# Nanobody design against threonylcarbamoyl-AMP synthase

The target is threonylcarbamoyl-AMP synthase from Nitrosococcus oceani, an enzyme that makes a precursor for tRNA modification.

Target sequence: MACPNWRVRLAARIIRGGGVIAYPTEGVFGLGCDPGRKAAIERILQLKGRSISKGFILIAADFVQLQSYLLPLTASTRSRLEVTWPGPVTWLLPARGDVPPWLRGRYDTLAVRVTAHPLAACLCRTLGHALVSTSANRAGRPPAQTTLQVRRSFGSSLDYILPGITGKRAGPSEIRDGRTGQRLR

Starting nanobody: QLQLVESGGGLVQPGGSLRLSCEASGSTFSDYLMAWYRQAPGKQRELVAWISDSGIIDYADSVKGRFTISRDNAKNTVYLQMNSLRPEDTAIYYCAAWKFLGRGFLSHWGKGTPVTVSS

This is the structural model for those sequences.
């Protein structure tokens, strides 16, 4: 077992079975699923009313879990990542061609983060792979910051809500361009 | 293994139309999600249009109302009808396909067909 938390083990079983869960991150709750499970991704798109062209963030416990989605990175880019990760900074990095449009969206980049949140990282370690991440909100609503807010927004539409406290960051993660280092959000 | 061959590209005047075709060979076409991408010189390759194995369709905002994607599973072919073409539509257009495995993906890309919109 990557970490001794029975709730994380339950969340991992649900994700392996193709489920959709909510879980805490550095600033807000996220919705997540296995990136390789078509039906789970479609459920998240429907819950959020989200266009396929927007893509998703992939979060991971370490960079190794992200490497298979990405083209080789320059030394300059790797140095920028290492300064920010693990942490609440999402990078847009060049994606491999086999990454489908519902993950990467409109362009040839993929939004990725090595999370510092202990429960999110524990979940990715327990799964052994990266996890889809998008803010836990219905369209036009603010993202949930507590398990109660998740339950009020989604009710029984999710297979599980991993209980926990979001990190100290106010709001969603920062997004940066992998080519330039420029902050985009 | 699925192989994708694009055709129908060429030189066209602004306001004109082209129909791109992408013929697949070697595997079960109907299981694949199909898309058209394009790449202009010096720019990122971008999604233009997408059609799922079940017929769900989406378009990039820049082409909505002008382009239509369709598929004919009997002919193992996906089409992109491009109307009201503009100089900014000039690019190499790529056909791409994805199939879900039990876990993970299998993908294929064509070599591309050039489209030039110029007077």
């Amino acid at each position: 077992m990557a970490c001794p938390n029975w709730r994380v083990r339950l969340a991992a079983r649900i994700i392996r079975g193709g489920g959709v869960i909510a879980y805490p991150t550095e600033g807000v709750f996220g919705l997540g699923c296995d990136p390789g499970r078509k039906a789970a991704i479609e459920r998240i798109l429907q819950l959020k009313g989200r266009s396929i062209s927007k893509g998703f963030i992939l979060i991971a416990a370490d960079f190794v879990q992200l490497q298979s989605y990405l083209l080789p990175l320059t030394a300059s880019t790797r140095s920028r990542l290492e300064v920010t990760w693990p942490g609440p900074v999402t990078w847009l990095l060049p994606a491999r061609g086999d990454v489908p449009p519902w993950l990467r969206g409109r362009y040839d980049t993929l939004a990725v983060r090595v999370t510092a949140h202990p429960l999110a990282a524990c979940l990715c370690r327990t799964l052994g792979h990266a996890l889809v991440s998008t803010s836990a909100n219905r369209a036009g609503r603010p993202p949930a910051q507590t398990t109660l807010q998740v339950r009020r927004s989604f009710g029984s539409s999710l297979d599980y809500i991993l209980p926990g406290i979001t990190g100290k960051r106010a709001g969603p993660s920062e997004i940066r361009d992998g080519r330039t280092g420029q902050r985009l959000r | 293994q699925l192989q994708l061959v694009e055709s129908g590209g060429g030189l066209v005047q602004p306001g004109g139309s082209l129909r791109l075709s992408c013929e697949a060979s070697g595997s079960t076409f109907s299981d694949y999600l199909m898309a058209w991408y394009r790449q202009a010189p010096g720019k990122q390759r971008e999604l233009v249009a997408w059609i799922s194995d079940s017929g769900i369709i989406d378009y990039a905002d820049s082409v909505k109302g002008r382009f239509t994607i369709s598929r004919d599973n009997a002919k193992n072919t996906v089409y992109l009808q491009m109307n009201s073409l503009r100089p900014e539509d000039t690019a190499i257009y790529y056909c791409a396909a994805w199939k879900f495995l039990g876990r993970g993906f299998l993908s294929h890309w064509g070599k591309g067909t050039p489209v030039t919109v110029s007077s």

The site spans helices and loops of the target, with a largely nonpolar stretch from Val99 to Leu103, a patch around Ile52, and the charged Asp34, Lys38 and Glu42. Numbering is sequential along each chain and follows no antibody scheme.

All structures and binding outcomes here come from computation, and none has been measured. Each mutant is made from, and compared with, the baseline: the best design so far.

## CDR3 and the surface around target Trp102

The first mutant changes tryptophan 98 to tyrosine, lysine 99 to arginine, phenylalanine 100 to isoleucine and serine 107 to alanine. It is a far poorer predicted binder and has no reliable pose. In the baseline, binder Trp98 lies along target Asp98 to Pro101, Phe100 meets target Gly36, Lys38 and Trp102, and Ser107 touches target Asp98. This mutant alone cannot show which change matters.

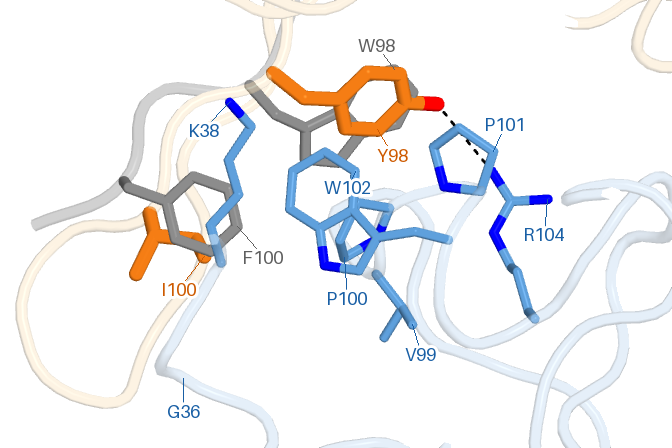
Tryptophan 98 to tyrosine and phenylalanine 100 to isoleucine near target Lys38, Pro100 and Trp102, with old side chains gray, new ones orange and target residues blue. The close-ups each come from a single predicted structure, whose polar contacts are dashed; the text counts only contacts that most of the models share.

Changing only tryptophan 98 to tyrosine gives a far poorer predicted binder, again without a dependable pose. Besides its packing, the tryptophan hydrogen-bonds to the backbone of target Gly97. The smaller tyrosine ring probably cannot cover the same surface.

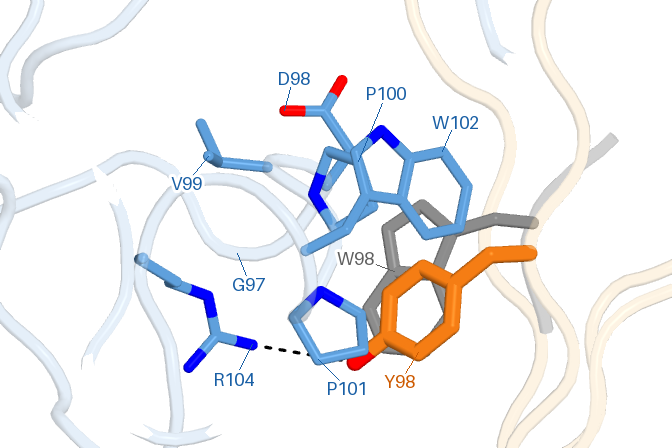
Tryptophan 98 to tyrosine, beside target Gly97 to Trp102.

Aspartate 53 to serine, phenylalanine 100 to threonine, leucine 106 to glutamate and serine 107 to alanine together yield a comparable predicted binder, and the baseline stays. Binder Ser53 hydrogen-bonds to target Lys38 in place of a salt bridge. Thr100 keeps target Gly36 and Trp102 but loses Lys38, Ala107 still meets target Asp98, and Glu106 has no lasting contact. The pose shifts, and gains elsewhere may offset the losses.

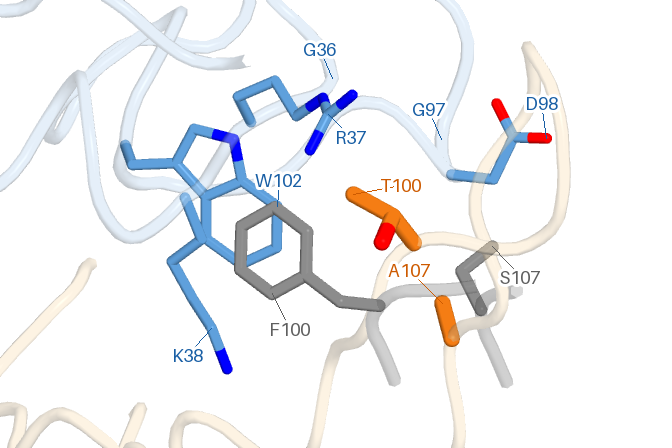
Phenylalanine 100 to threonine and serine 107 to alanine, with target Gly36, Asp98 and Trp102.

With phenylalanine 100 to tyrosine, the nanobody is a better predicted binder and becomes the baseline. The ring retains its partners, adds target Pro100, and now hydrogen-bonds to target Trp102 and the backbone of target Pro35. The added hydroxyl seems to satisfy polar groups while preserving the aromatic packing.

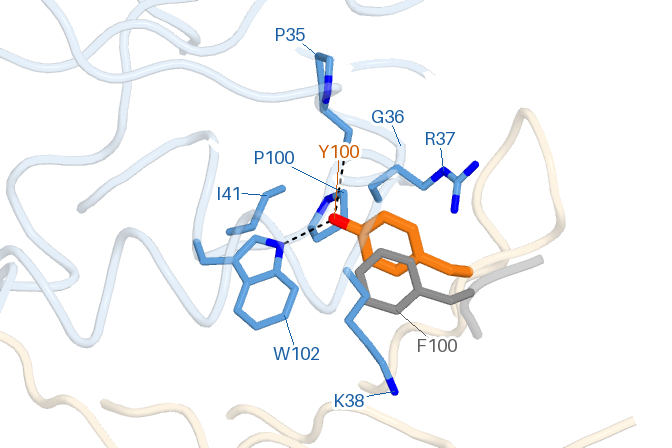
Phenylalanine 100 to tyrosine, among target Pro35, Gly36, Pro100 and Trp102.

The next mutant combines aspartate 53 to glutamate, lysine 99 to arginine, tyrosine 100 to threonine and serine 107 to valine. It is a better predicted binder, and all four changes carry forward. The longer Glu53 keeps the salt bridge to target Lys38 and also packs against it, while Val107 stays on target Asp98. Arg99 and Thr100 only graze the target, so the tyrosine's hydrogen bonds disappear. Binder Trp98 and Phe105 now reach target Trp102, which may compensate, but no single change can take the credit.

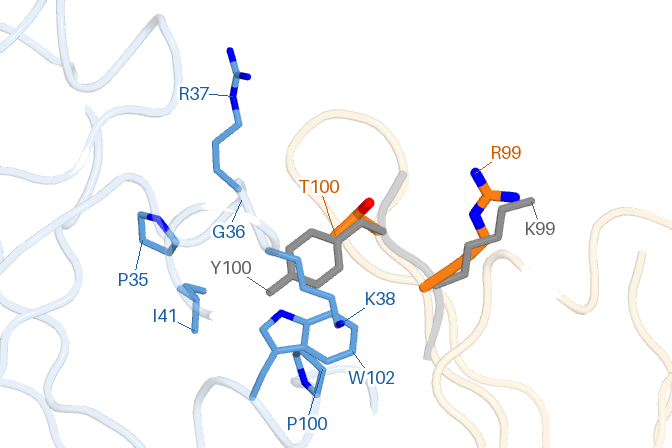
Tyrosine 100 to threonine and lysine 99 to arginine, near target Gly36, Lys38 and Trp102.

## CDR2 at target Ile52

Tryptophan 50 to methionine produces a far better predicted binder, which becomes the baseline. Methionine keeps the packing on target Ile52 and Pro101 and gives up target Ser53. Binder Asp58 gains a hydrogen bond to that serine's backbone, and binder Ser54 gains one to target Glu42. A slimmer, flexible hydrophobic side chain plausibly lets CDR2 settle against its polar partners.

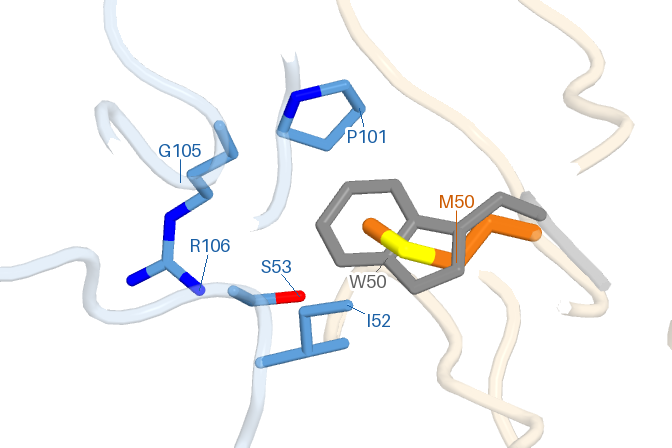
Tryptophan 50 to methionine, with target Ile52, Ser53 and Pro101.

## CDR3 along target Gly97 to Trp102

Changing tryptophan 98 to valine makes a far poorer predicted binder. The baseline tryptophan spans target Asp98 to Trp102, whereas the mutant cannot be placed with confidence. Valine is nonpolar but short, which suggests that hydrophobicity alone is not enough here.

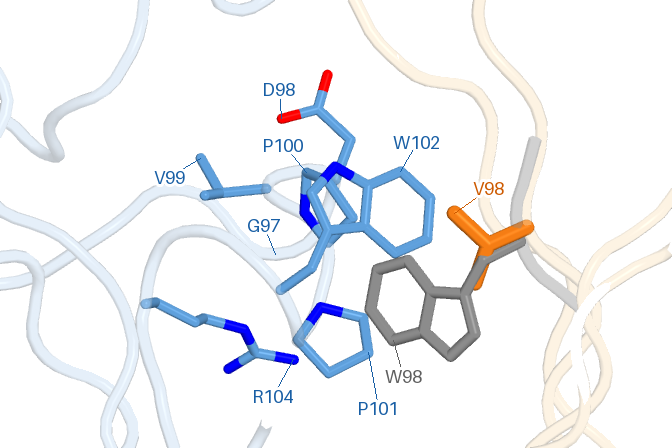
Tryptophan 98 to valine, facing target Gly97 to Trp102.

After a change of valine 107 to asparagine, predicted binding is about the same, and valine is retained. Asparagine still rests on target Asp98 and adds target Gly97. Elsewhere, binder Trp98 regains its hydrogen bond to that glycine's backbone, while binder Asp58 loses bonds to target Ser51 and the Ser53 backbone. Position 107 appears to accept polar as well as nonpolar side chains.

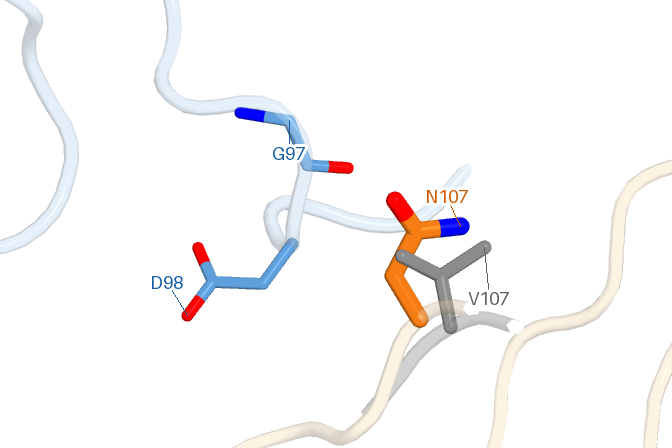
Valine 107 to asparagine, next to target Gly97 and Asp98.

## The combined CDR2 and CDR3 face

A mutant with methionine 50 to tryptophan, glutamate 53 to aspartate, arginine 103 to glycine and glycine 104 to arginine is a far poorer predicted binder. Removing binder Arg103 costs a salt bridge to target Asp34 and packing on target His129, and the new Arg104 finds no steady partner. Asp53 still pairs with target Lys38. Trp50 again touches target Ser53, to which binder Asp58 loses its hydrogen bonds. Both the bulk and the missing salt bridge may contribute.

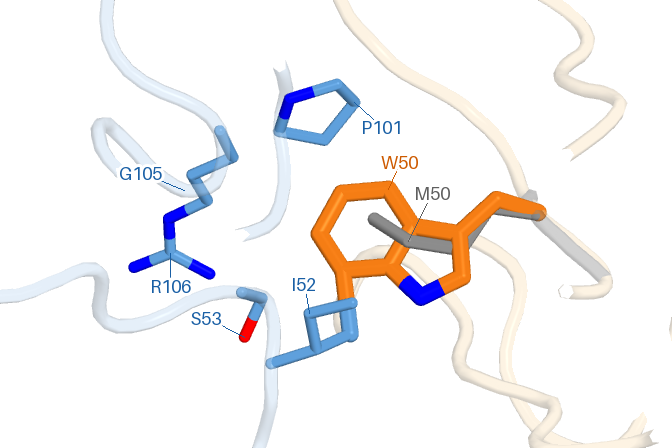
Methionine 50 to tryptophan, with target Ile52, Ser53, Pro101 and Gly105.

Phenylalanine 105 to methionine leaves a far poorer predicted binder, with no trustworthy pose. The baseline ring sits among target Tyr69, Pro100, Trp102 and Leu103. That nonpolar cluster probably suits a flat, rigid ring better than a flexible chain.

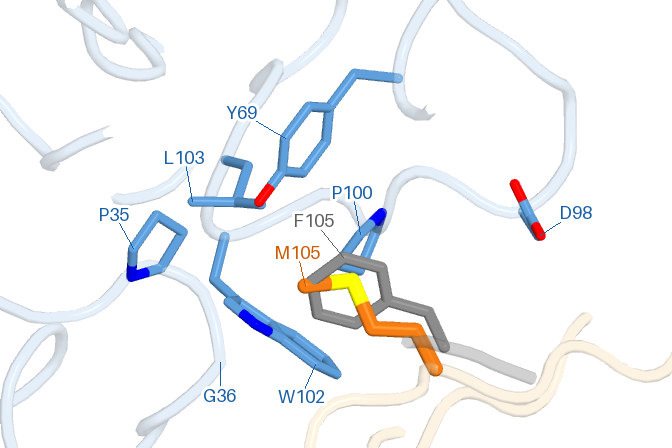
Phenylalanine 105 to methionine, among target Tyr69, Pro100, Trp102 and Leu103.

Combining serine 52 to histidine, aspartate 58 to phenylalanine, arginine 103 to asparagine and phenylalanine 105 to isoleucine gives a far poorer predicted binder. Binder Ser52 only brushes the target in the baseline, but the other changes remove the carboxylate that bonds to target Ser51 and Ser53, the charge paired with target Asp34, and the ring in the nonpolar cluster. The new pose is uncertain, and the effects cannot be separated.

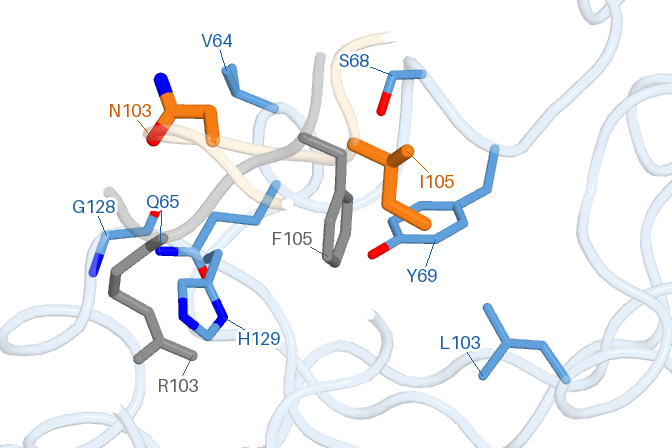
Phenylalanine 105 to isoleucine and arginine 103 to asparagine near target Tyr69, Leu103 and His129, with the old binder laid onto the new pose.

Another mutant changes threonine 28 to isoleucine, methionine 50 to tryptophan, glutamate 53 to serine and leucine 106 to glutamate. The result is a far poorer predicted binder. Binder positions 28 and 106 make no lasting contact before or after. Trp50 trades target Pro101 for Leu45, binder Ser53 offers target Lys38 only a hydrogen bond, and Asp58 loses its bonds to target Ser53. This fits a preference for methionine at 50 without isolating it.

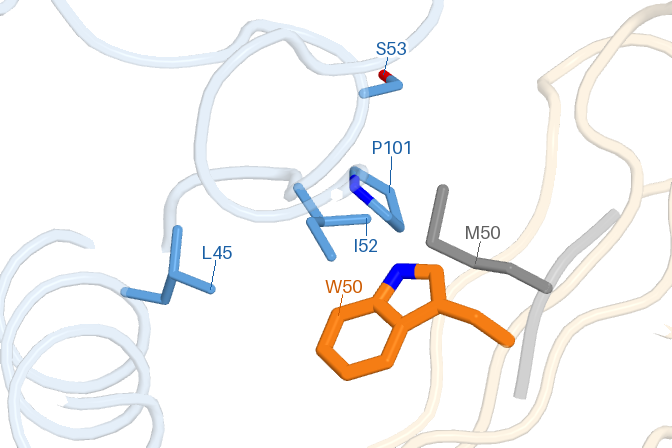
Methionine 50 to tryptophan, with target Leu45, Ile52 and Pro101.

## The loops around target Lys38, Glu42 and Trp102

In CDR1, leucine 33 to isoleucine gives a far poorer predicted binder. The side chain keeps target Trp102 and adds target Lys38, but packing is lost between binder Met50 and target Pro101, binder Glu53 and target Lys38, and binder Leu47 and target Arg106. Branching closer to the backbone may disturb these neighbors, though the contacts do not clearly explain so large a drop.

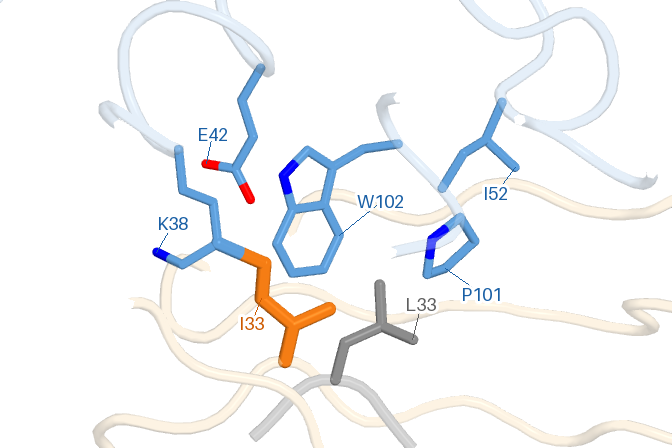
Leucine 33 to isoleucine, near target Lys38, Pro101 and Trp102.

Serine 54 to histidine makes neither a better nor a poorer predicted binder, so serine stays. Both side chains hydrogen-bond to target Glu42, suggesting that donors of quite different sizes can serve this carboxylate.

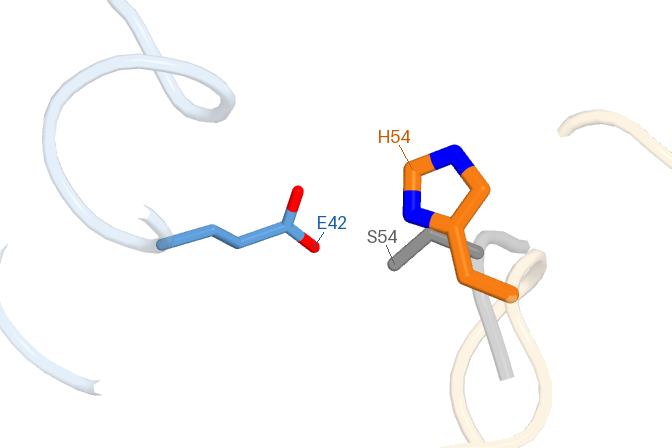
Serine 54 to histidine, opposite target Glu42.

With isoleucine 56 to lysine, tryptophan 98 to methionine, arginine 99 to phenylalanine and valine 107 to lysine, the mutant is a far poorer predicted binder and lacks a credible pose. In the baseline, Ile56 rests on target Glu42 and Val107 on target Asp98, so lysines might seem complementary. Losing the broad ring of binder Trp98 is a likely cause, given the single changes there, but the others may contribute.

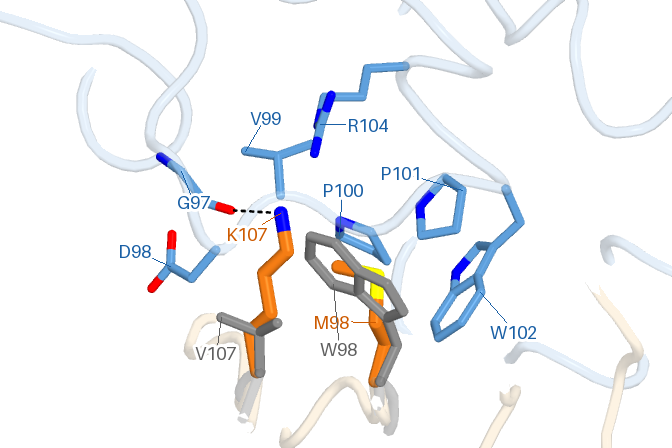
Tryptophan 98 to methionine and valine 107 to lysine, along target Gly97 to Trp102.

Leucine 33 to glutamine results in a far poorer predicted binder. Glutamine still meets target Trp102, and it both packs against and hydrogen-bonds to target Lys38. However, binder Ser54 and Ile56 lose their contacts with target Glu42. The new bond may come at the expense of the fit of CDR2.

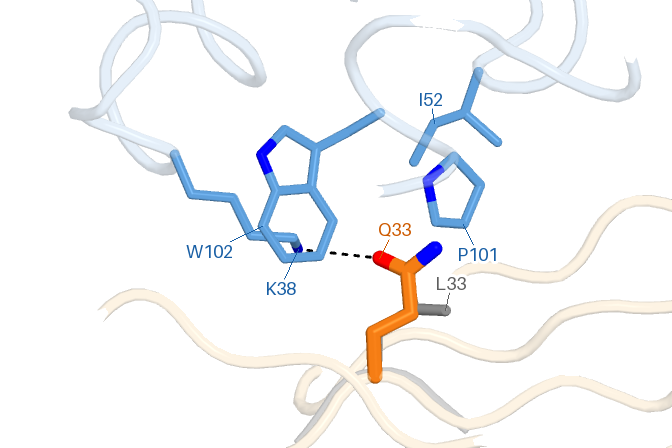
Leucine 33 to glutamine, beside target Lys38 and Trp102.

## The whole interface

The best design is the baseline established by tryptophan 50 to methionine. Relative to the start, it also carries aspartate 53 to glutamate, lysine 99 to arginine, phenylalanine 100 to threonine and serine 107 to valine. It is a far better predicted binder than the starting nanobody, with a confidently modelled interface.

Final sequence: QLQLVESGGGLVQPGGSLRLSCEASGSTFSDYLMAWYRQAPGKQRELVAMISESGIIDYADSVKGRFTISRDNAKNTVYLQMNSLRPEDTAIYYCAAWRTLGRGFLVHWGKGTPVTVSS

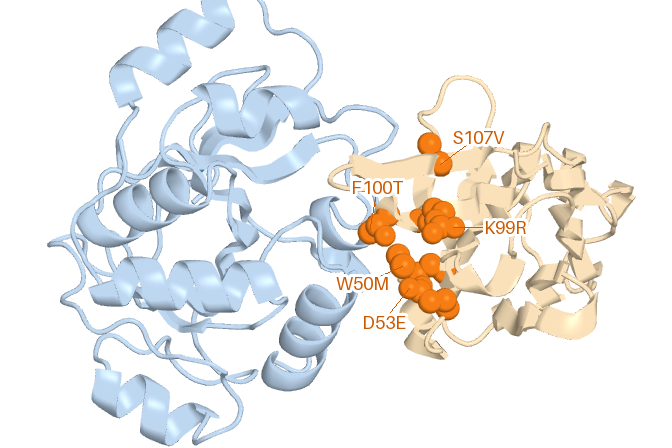
The final complex, with the target pale blue, the binder pale orange and side chains that differ from the start as orange spheres.

The predictions favor aromatic side chains in CDR3 over the target's nonpolar stretch: tryptophan at binder position 98 and phenylalanine at 105. They also favor leucine at 33 against target Trp102, and flexible methionine over bulky tryptophan at 50, against target Ile52 and Pro101.

Around that core, the favored design pairs binder Glu53 with target Lys38, a hydrogen-bond donor at 54 with target Glu42, Asp58 with target Ser51 and Ser53, and Arg103 with target Asp34. Binder positions 53, 58 and 103 are changed only in combination, so their individual worth is uncertain. Positions 54, 100 and 107 allow some variety.

For predicted binding, the things to avoid are shrinking binder Trp98, removing the ring at 105, restoring tryptophan at 50, and putting isoleucine or glutamine at 33, even though each of those two adds a local contact.